# A nanobody interface on an MmcQ/YjbR family protein

The target was an MmcQ/YjbR family DNA-binding protein from Chloroflexota, of which the sequence below may be a single domain. The site comprised a loop, the helix following it and part of a second helix near the C terminus. Every statement about structure or binding here derives from computational prediction, not measurement.

Target sequence: MVTDGDRAAEEGLAGIRAVLAGFEDVEERLSHGEAAWFVRGGRQVAMFADRHHDDRVAVWIAAPPGVQAALVAARPDRYFRPTYVGPRGWVGAWLDTDCDRDEIGGLLLMAVELARGGRHRRRR

Starting nanobody (VHH, 116 residues): EVQLVESGGGLVQPGRSLTLSCAASGFTISGYLMGWYRQAPGKQRELVAAILDVLIIYADSVKGRFTISRDNAKNSIYLQMNSLRPEDTALYYCAAWLDSDTPDYWGQGTQVTVSS

Backbone model:
């Protein structure tokens, strides 16, 4: 039987992979039994959190200063501060609710740039 | 001497529009999260909208009605507020995150009052 959580996990993971497949330098690995994405020669981009210590489905995404707090303040039903990496500014996005897939996609693109070591570089 | 200076507030009727502006000096806004907060009397300050590169964040209460934008050449951000409601009445603040998870800099605020 496919539960709502199983459906959310399948759809969420496929969505993340679709976004990240466009980057030649992004690799998917297993990390603590979950899919995780890294820039080759760089830092971690994101980690899938499928019922990780709860009954929820989420993705944890590396984020620059202020983004975690702003998202949680604006959309507390959709974003949260994850354990372990949350103190370092990563943001969690729930995938087992009516989430904004385009917004999450944008966060993933930003996280790739951050993982390449280009986060907050001056433009111009 | 980072400064954020808001303008564009005023008294408007429900259903009308206003555009708020925030001009930044002392740093270049490109590459930093910038946003708008608001505070109604007796309430906590709340995030309205924020922008960094392709990332745009809106509070649920304003999504579809408000649009945040950025003009790097003028070192400014804007908030286009359409279909204004009495509950949008608040003091609106420009905010910048340079180094920390909370805004490092705030403007003085510009008042928006939506009333018949």

Numbering runs sequentially along each chain, without an antibody scheme, and residues belong to the binder unless marked as the target's.

In the starting model, L33 of CDR1 lay against target G66 and V67, and W97 of CDR3 against target G66. In CDR2, L52 met target P64 and H120, L55 met target V67, L107 and M110, and I57 met target L71. In the framework, L47 covered target A70 and A74, and D60 adjoined target R75. Each variant was built on and compared with the current lead, initially this design.

## CDR1, CDR3 and the target loop

Relative to the current lead, D53E with D101N was predicted to give an equivalent binder, and the pair was not kept. Position 53 had no stable contact in either form. D101 had only grazed the target, whereas N101 hydrogen-bonded to target Q68 and the backbone of target G66 and rested on target A69. S100 also gained a backbone hydrogen bond to target G66. These additions brought no evident benefit.

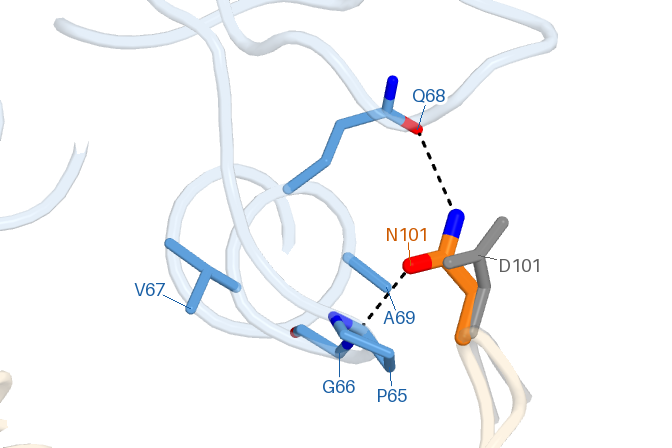
D101N beside target residues P65 to A69, with the old side chain in gray, the new one in orange and the target residues in blue. Here and below, any dashes link polar atoms that lie close in one sampled model; some don't hold up in repeat predictions, and the text doesn't count them.

Once L33A was made, the binder was expected to grip the target far more loosely. Leucine had covered target G66 and V67, and the alanine variant could not be placed reliably. Removing this nonpolar bulk, with nothing to replace it, probably left target V67 poorly covered.

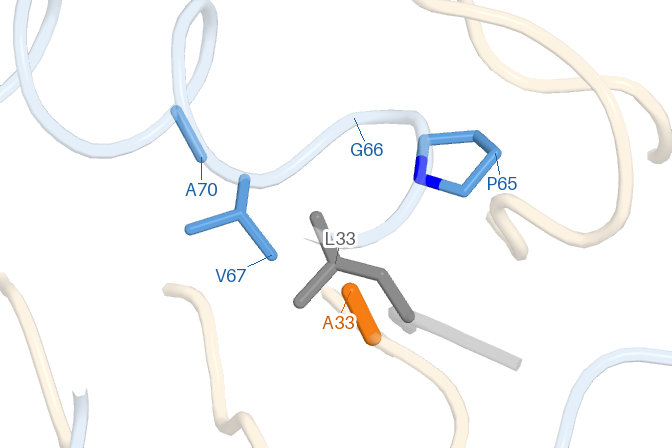
L33A with target P65, G66, V67 and A70.

The I57N/W97Y variant was computed to bind far less tightly than the current lead. I57 had contacted target L71 and W97 target G66, but the variant yielded no dependable binding geometry. Either a polar amide facing leucine or a smaller ring over glycine could have been responsible.

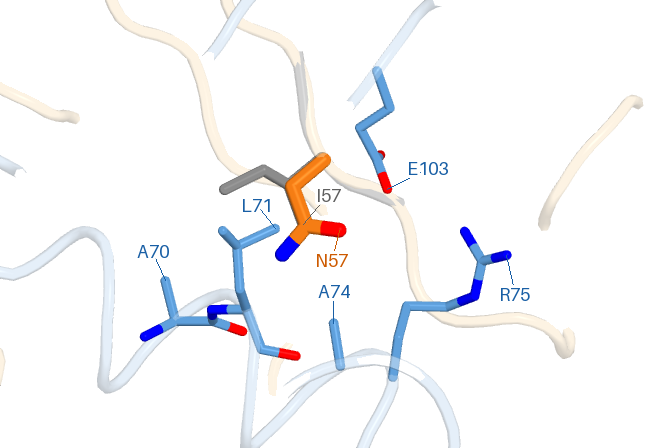
I57N, overlaid on the earlier design's pose, with target A70, L71, A74 and R75.

## CDR2 and the target helices

Relative to the current lead, L55N with D101G gave a much poorer predicted binder. L55 had occupied the hydrophobic patch of target V67, L107 and M110, while D101 was peripheral, and the variant's placement was uncertain. Short, polar asparagine may have suited that patch badly, or glycine may have loosened CDR3.

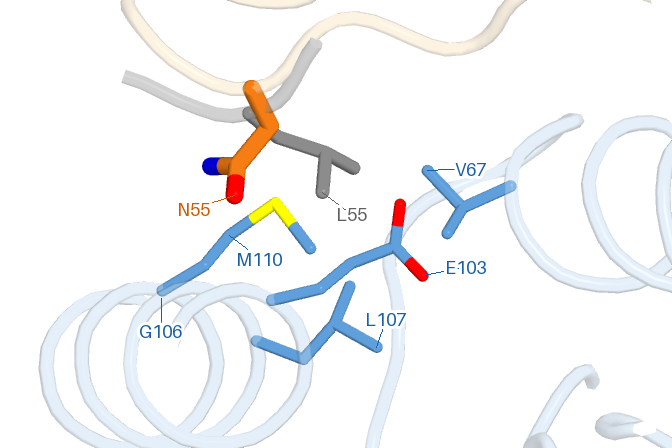
L55N with target V67, L107 and M110.

With L55Q and Y58L in place, the modelled grip was about as tight as before, and the lead was unchanged. Q55 kept the contact with target L107 but gave up target V67 and M110. Position 58 only brushed target A74 and R75 in either form. Position 55 thus appeared to tolerate a polar residue, perhaps because glutamine's methylene groups could still reach the patch.

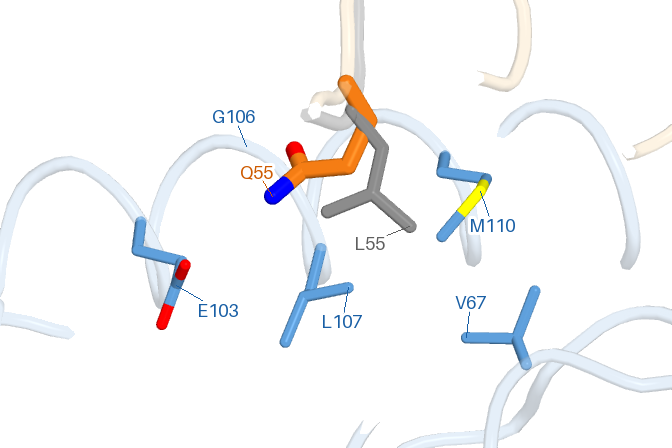
L55Q with target V67, L107 and M110.

The D53I/I57V variant was predicted to bind far less tightly, and no trustworthy complex emerged. D53 had lacked a steady partner, whereas I57 had leaned on target L71. Valine may have been too short for that contact, although isoleucine at position 53 could also have disturbed CDR2.

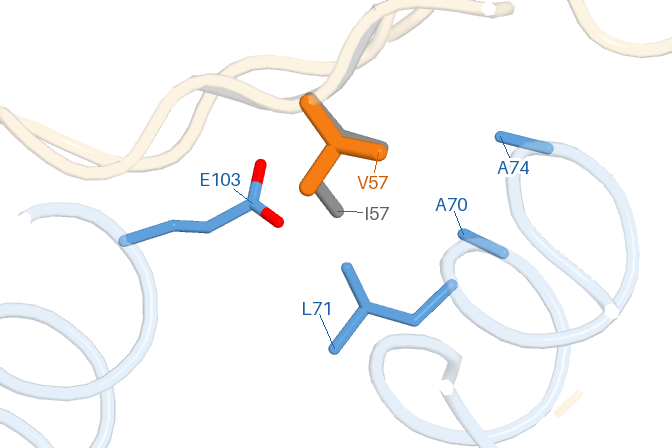
I57V, overlaid on the earlier design's pose, with target A70, L71 and A74.

Relative to the current lead, L33A with L52Y made a better predicted binder, and both mutations were carried forward. A33 only skimmed target P65 and G66. Where L52 had met target P64 and H120, Y52 lay across target P64, V67 and M110. L55 lost target M110, and L47 gained target A73. Since L33A alone had been strongly unfavorable, tyrosine evidently compensated, probably by taking over the coverage of target V67.

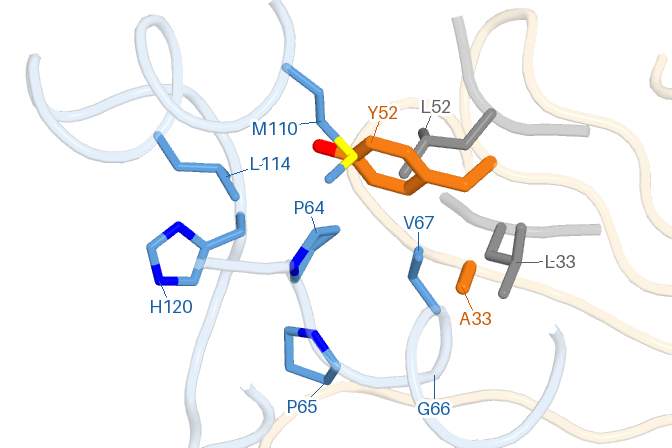
L52Y and L33A with target P64, G66, V67, M110 and H120.

Once A50W and D99E were introduced, the binder was expected to hold far more loosely than the new lead. A50 had scarcely reached target A70, whereas W50 pressed on target V67 and A70, and the binder shifted. L55 traded target V67 for M110, I57 traded target A70 for E103, and K63 gained a salt bridge to target D100. Position 99 stayed marginal. The indole may have wedged the binder out of position, but its effect was not separated from that of D99E.

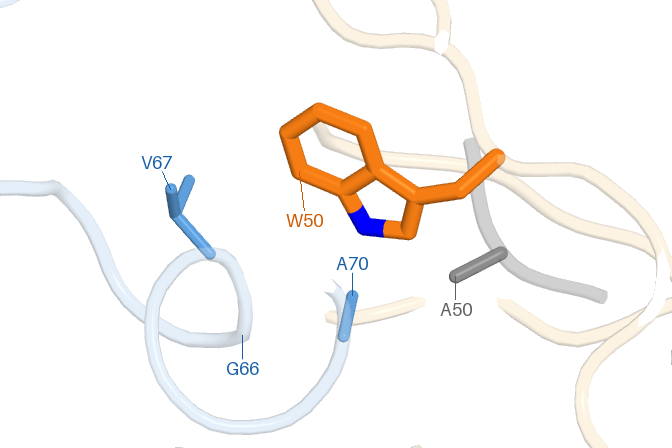
A50W with target G66, V67 and A70.

The Y32D/I57W variant was computed to bind far less tightly. Y32 had hydrogen-bonded to target R123, and I57 had sat against target A70 and L71, but the variant had no well-defined placement. Loss of that bond, crowding of the helix by tryptophan, or both could account for the result.

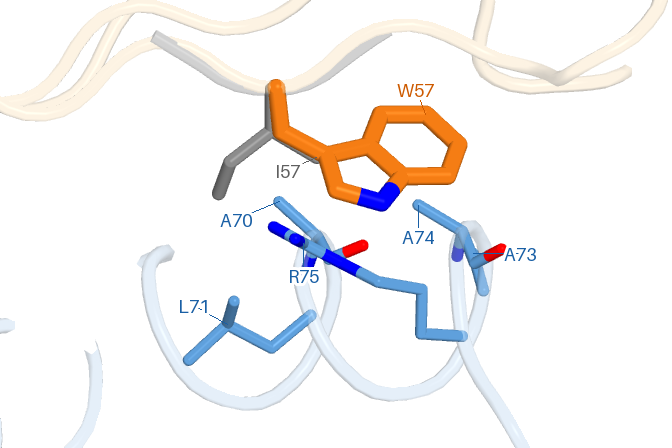
I57W, overlaid on the earlier design's pose, with target A70, L71, A73 and A74.

Relative to the current lead, I56K produced a better predicted binder and was retained. Neither residue made a persistent contact with the target, so the contacts did not explain the gain. Lysine may simply have suited a solvent-facing position better than isoleucine.

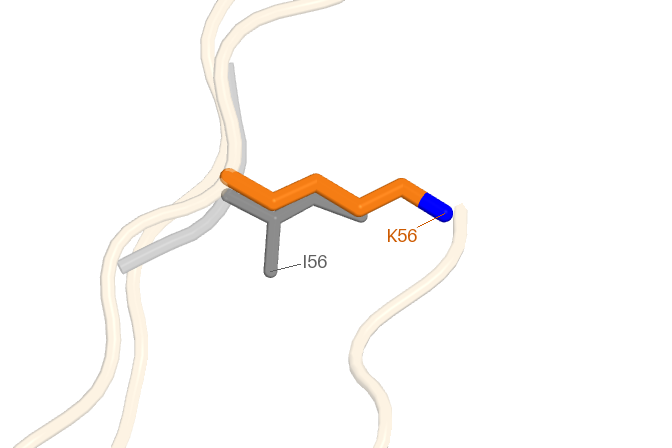
I56K, with no target residue near enough to be drawn.

## Contacts around target P64 to A69

Once D53E and D101N were made on this lead, the binder was expected to grip more tightly, and the variant became the current lead. Position 53 again had no steady partner. By this stage, D101 already hydrogen-bonded to the backbone of target G66 and lay against target Q68 and A69. N101 kept these contacts, added hydrogen bonds to the backbone of target Q68 and A69, and packed against target G66. An amide both donates and accepts hydrogen bonds, which plausibly suited this exposed backbone, though a contribution from D53E was not excluded. The same pair had been neutral in the starting design, so its value apparently depended on the intervening mutations.

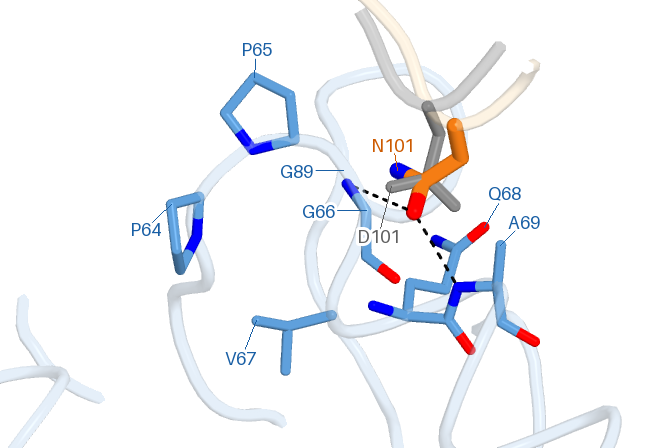
D101N with target residues P64 to A69 and G89.

The N101H variant was predicted to bind less tightly than the current lead. Histidine left target G66, Q68 and A69 for target P65, R88 and G89, hydrogen-bonding to the backbone of target R88. The larger ring probably could not reproduce the amide's geometry, and its new contacts appeared insufficient to compensate.

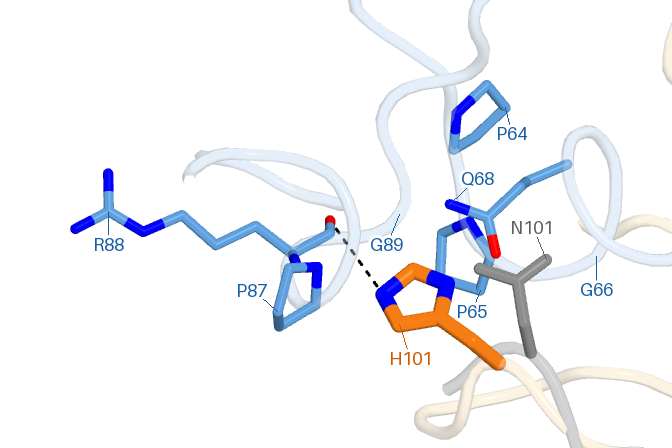
N101H with target P65, G66, Q68, R88 and G89.

Relative to the current lead, the reversion Y52L made a far poorer predicted binder. Leucine still reached target P64 and M110 but not target V67. The salt bridge from D60 to target R75 and the bond from N101 to the backbone of target Q68 were also lost. This single mutation supported the inference that, with alanine at position 33, tyrosine was needed to cover target V67.

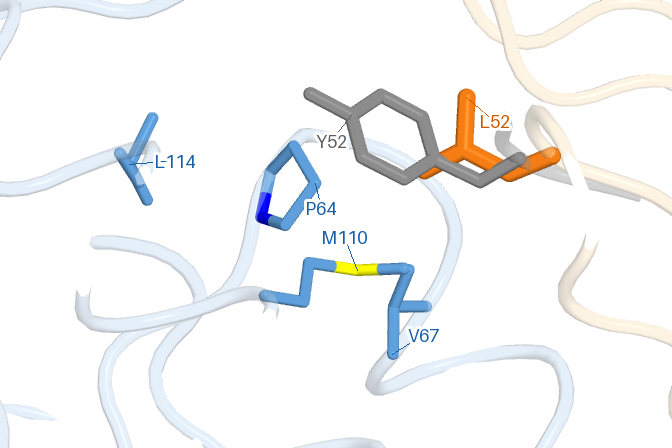
Y52L with target P64, V67, M110 and L114.

After L55I, the modelled grip was about the same, and leucine was kept. Isoleucine contacted target M110 in place of target V67 and L107, suggesting that the patch accepted more than one arrangement. The salt bridge from D60 to target R75 disappeared here too, without evident cost.

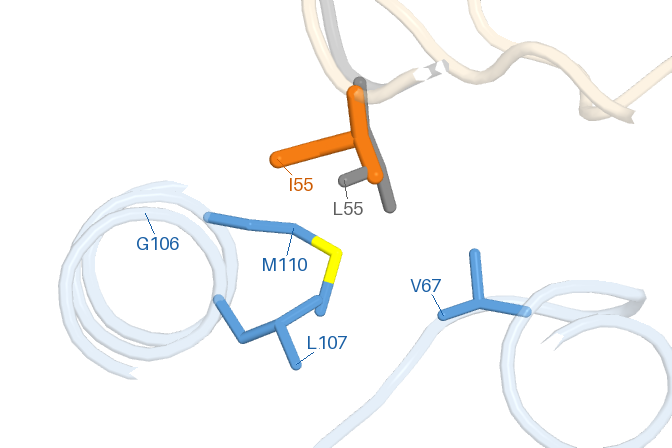
L55I with target V67, L107 and M110.

The A33L/D99E variant was computed to bind far less tightly. L33 added target V67 to the contact with target G66, but Y52 lost target V67, and L47 lost target A73 and A74. Position 99 still only grazed target P65. L33 and Y52 may have competed for the same space. However, both variants containing D99E fared very poorly, so that mutation could not be dismissed.

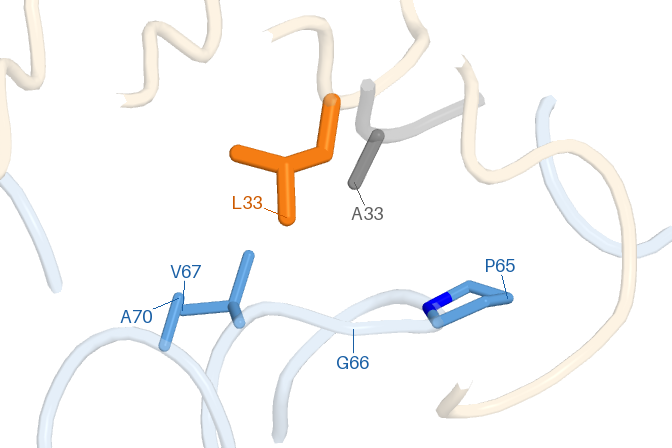
A33L with target P65, G66, V67 and A70.

Relative to the current lead, D99Y with N101T gave a poorer predicted binder. Y99 exchanged a marginal contact with target P65 for packing on target R123, while T101 made only glancing contacts and none of asparagine's backbone hydrogen bonds. L47 lost target A74, and D60 lost its salt bridge. Threonine was probably too short to replace the amide, although the mutations were not tested separately.

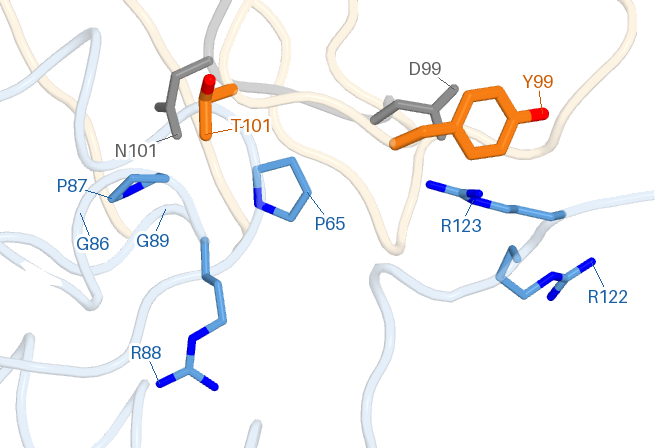
N101T and D99Y with target P65, R88, G89 and R123.

## The interface as a whole

The best design carried L33A, L52Y, D53E, I56K and D101N. It was predicted to bind far better than the starting nanobody, and its interface was modelled with confidence.

Final sequence: EVQLVESGGGLVQPGRSLTLSCAASGFTISGYAMGWYRQAPGKQRELVAAIYEVLKIYADSVKGRFTISRDNAKNSIYLQMNSLRPEDTALYYCAAWLDSNTPDYWGQGTQVTVSS

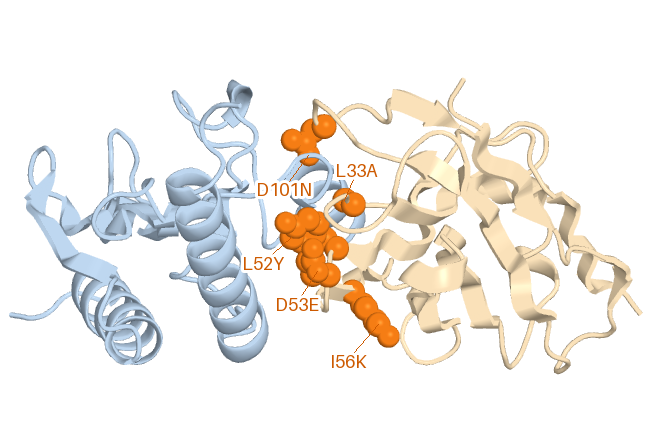
The final complex, with the target in pale blue, the binder in pale orange and side chains that differ from the start as orange spheres.

The predictions favored nonpolar coverage of target P64, V67 and M110, best supplied by tyrosine at position 52 alongside alanine at 33. On that background they favored asparagine at 101, introduced together with E53, to hydrogen-bond to the backbone of target G66, Q68 and A69. Lysine was preferred to isoleucine at 56, outside the contact surface.

L47 and I57 provided aliphatic packing along target A70 to A74, and W97 covered target P65 and G66. Every replacement of I57 was strongly disfavored, although each came with a second mutation. Position 55 was more permissive, accepting isoleucine or, alongside Y58L, glutamine, and the salt bridge from D60 to target R75 appeared dispensable.

The predictions argued most directly against pairing alanine at 33 with leucine at 52, and against histidine at 101. With less certainty, because the mutations came in pairs, they also disfavored tryptophan at 50, leucine at 33 beside Y52, asparagine at 55, glutamate at 99, and glycine or threonine at 101.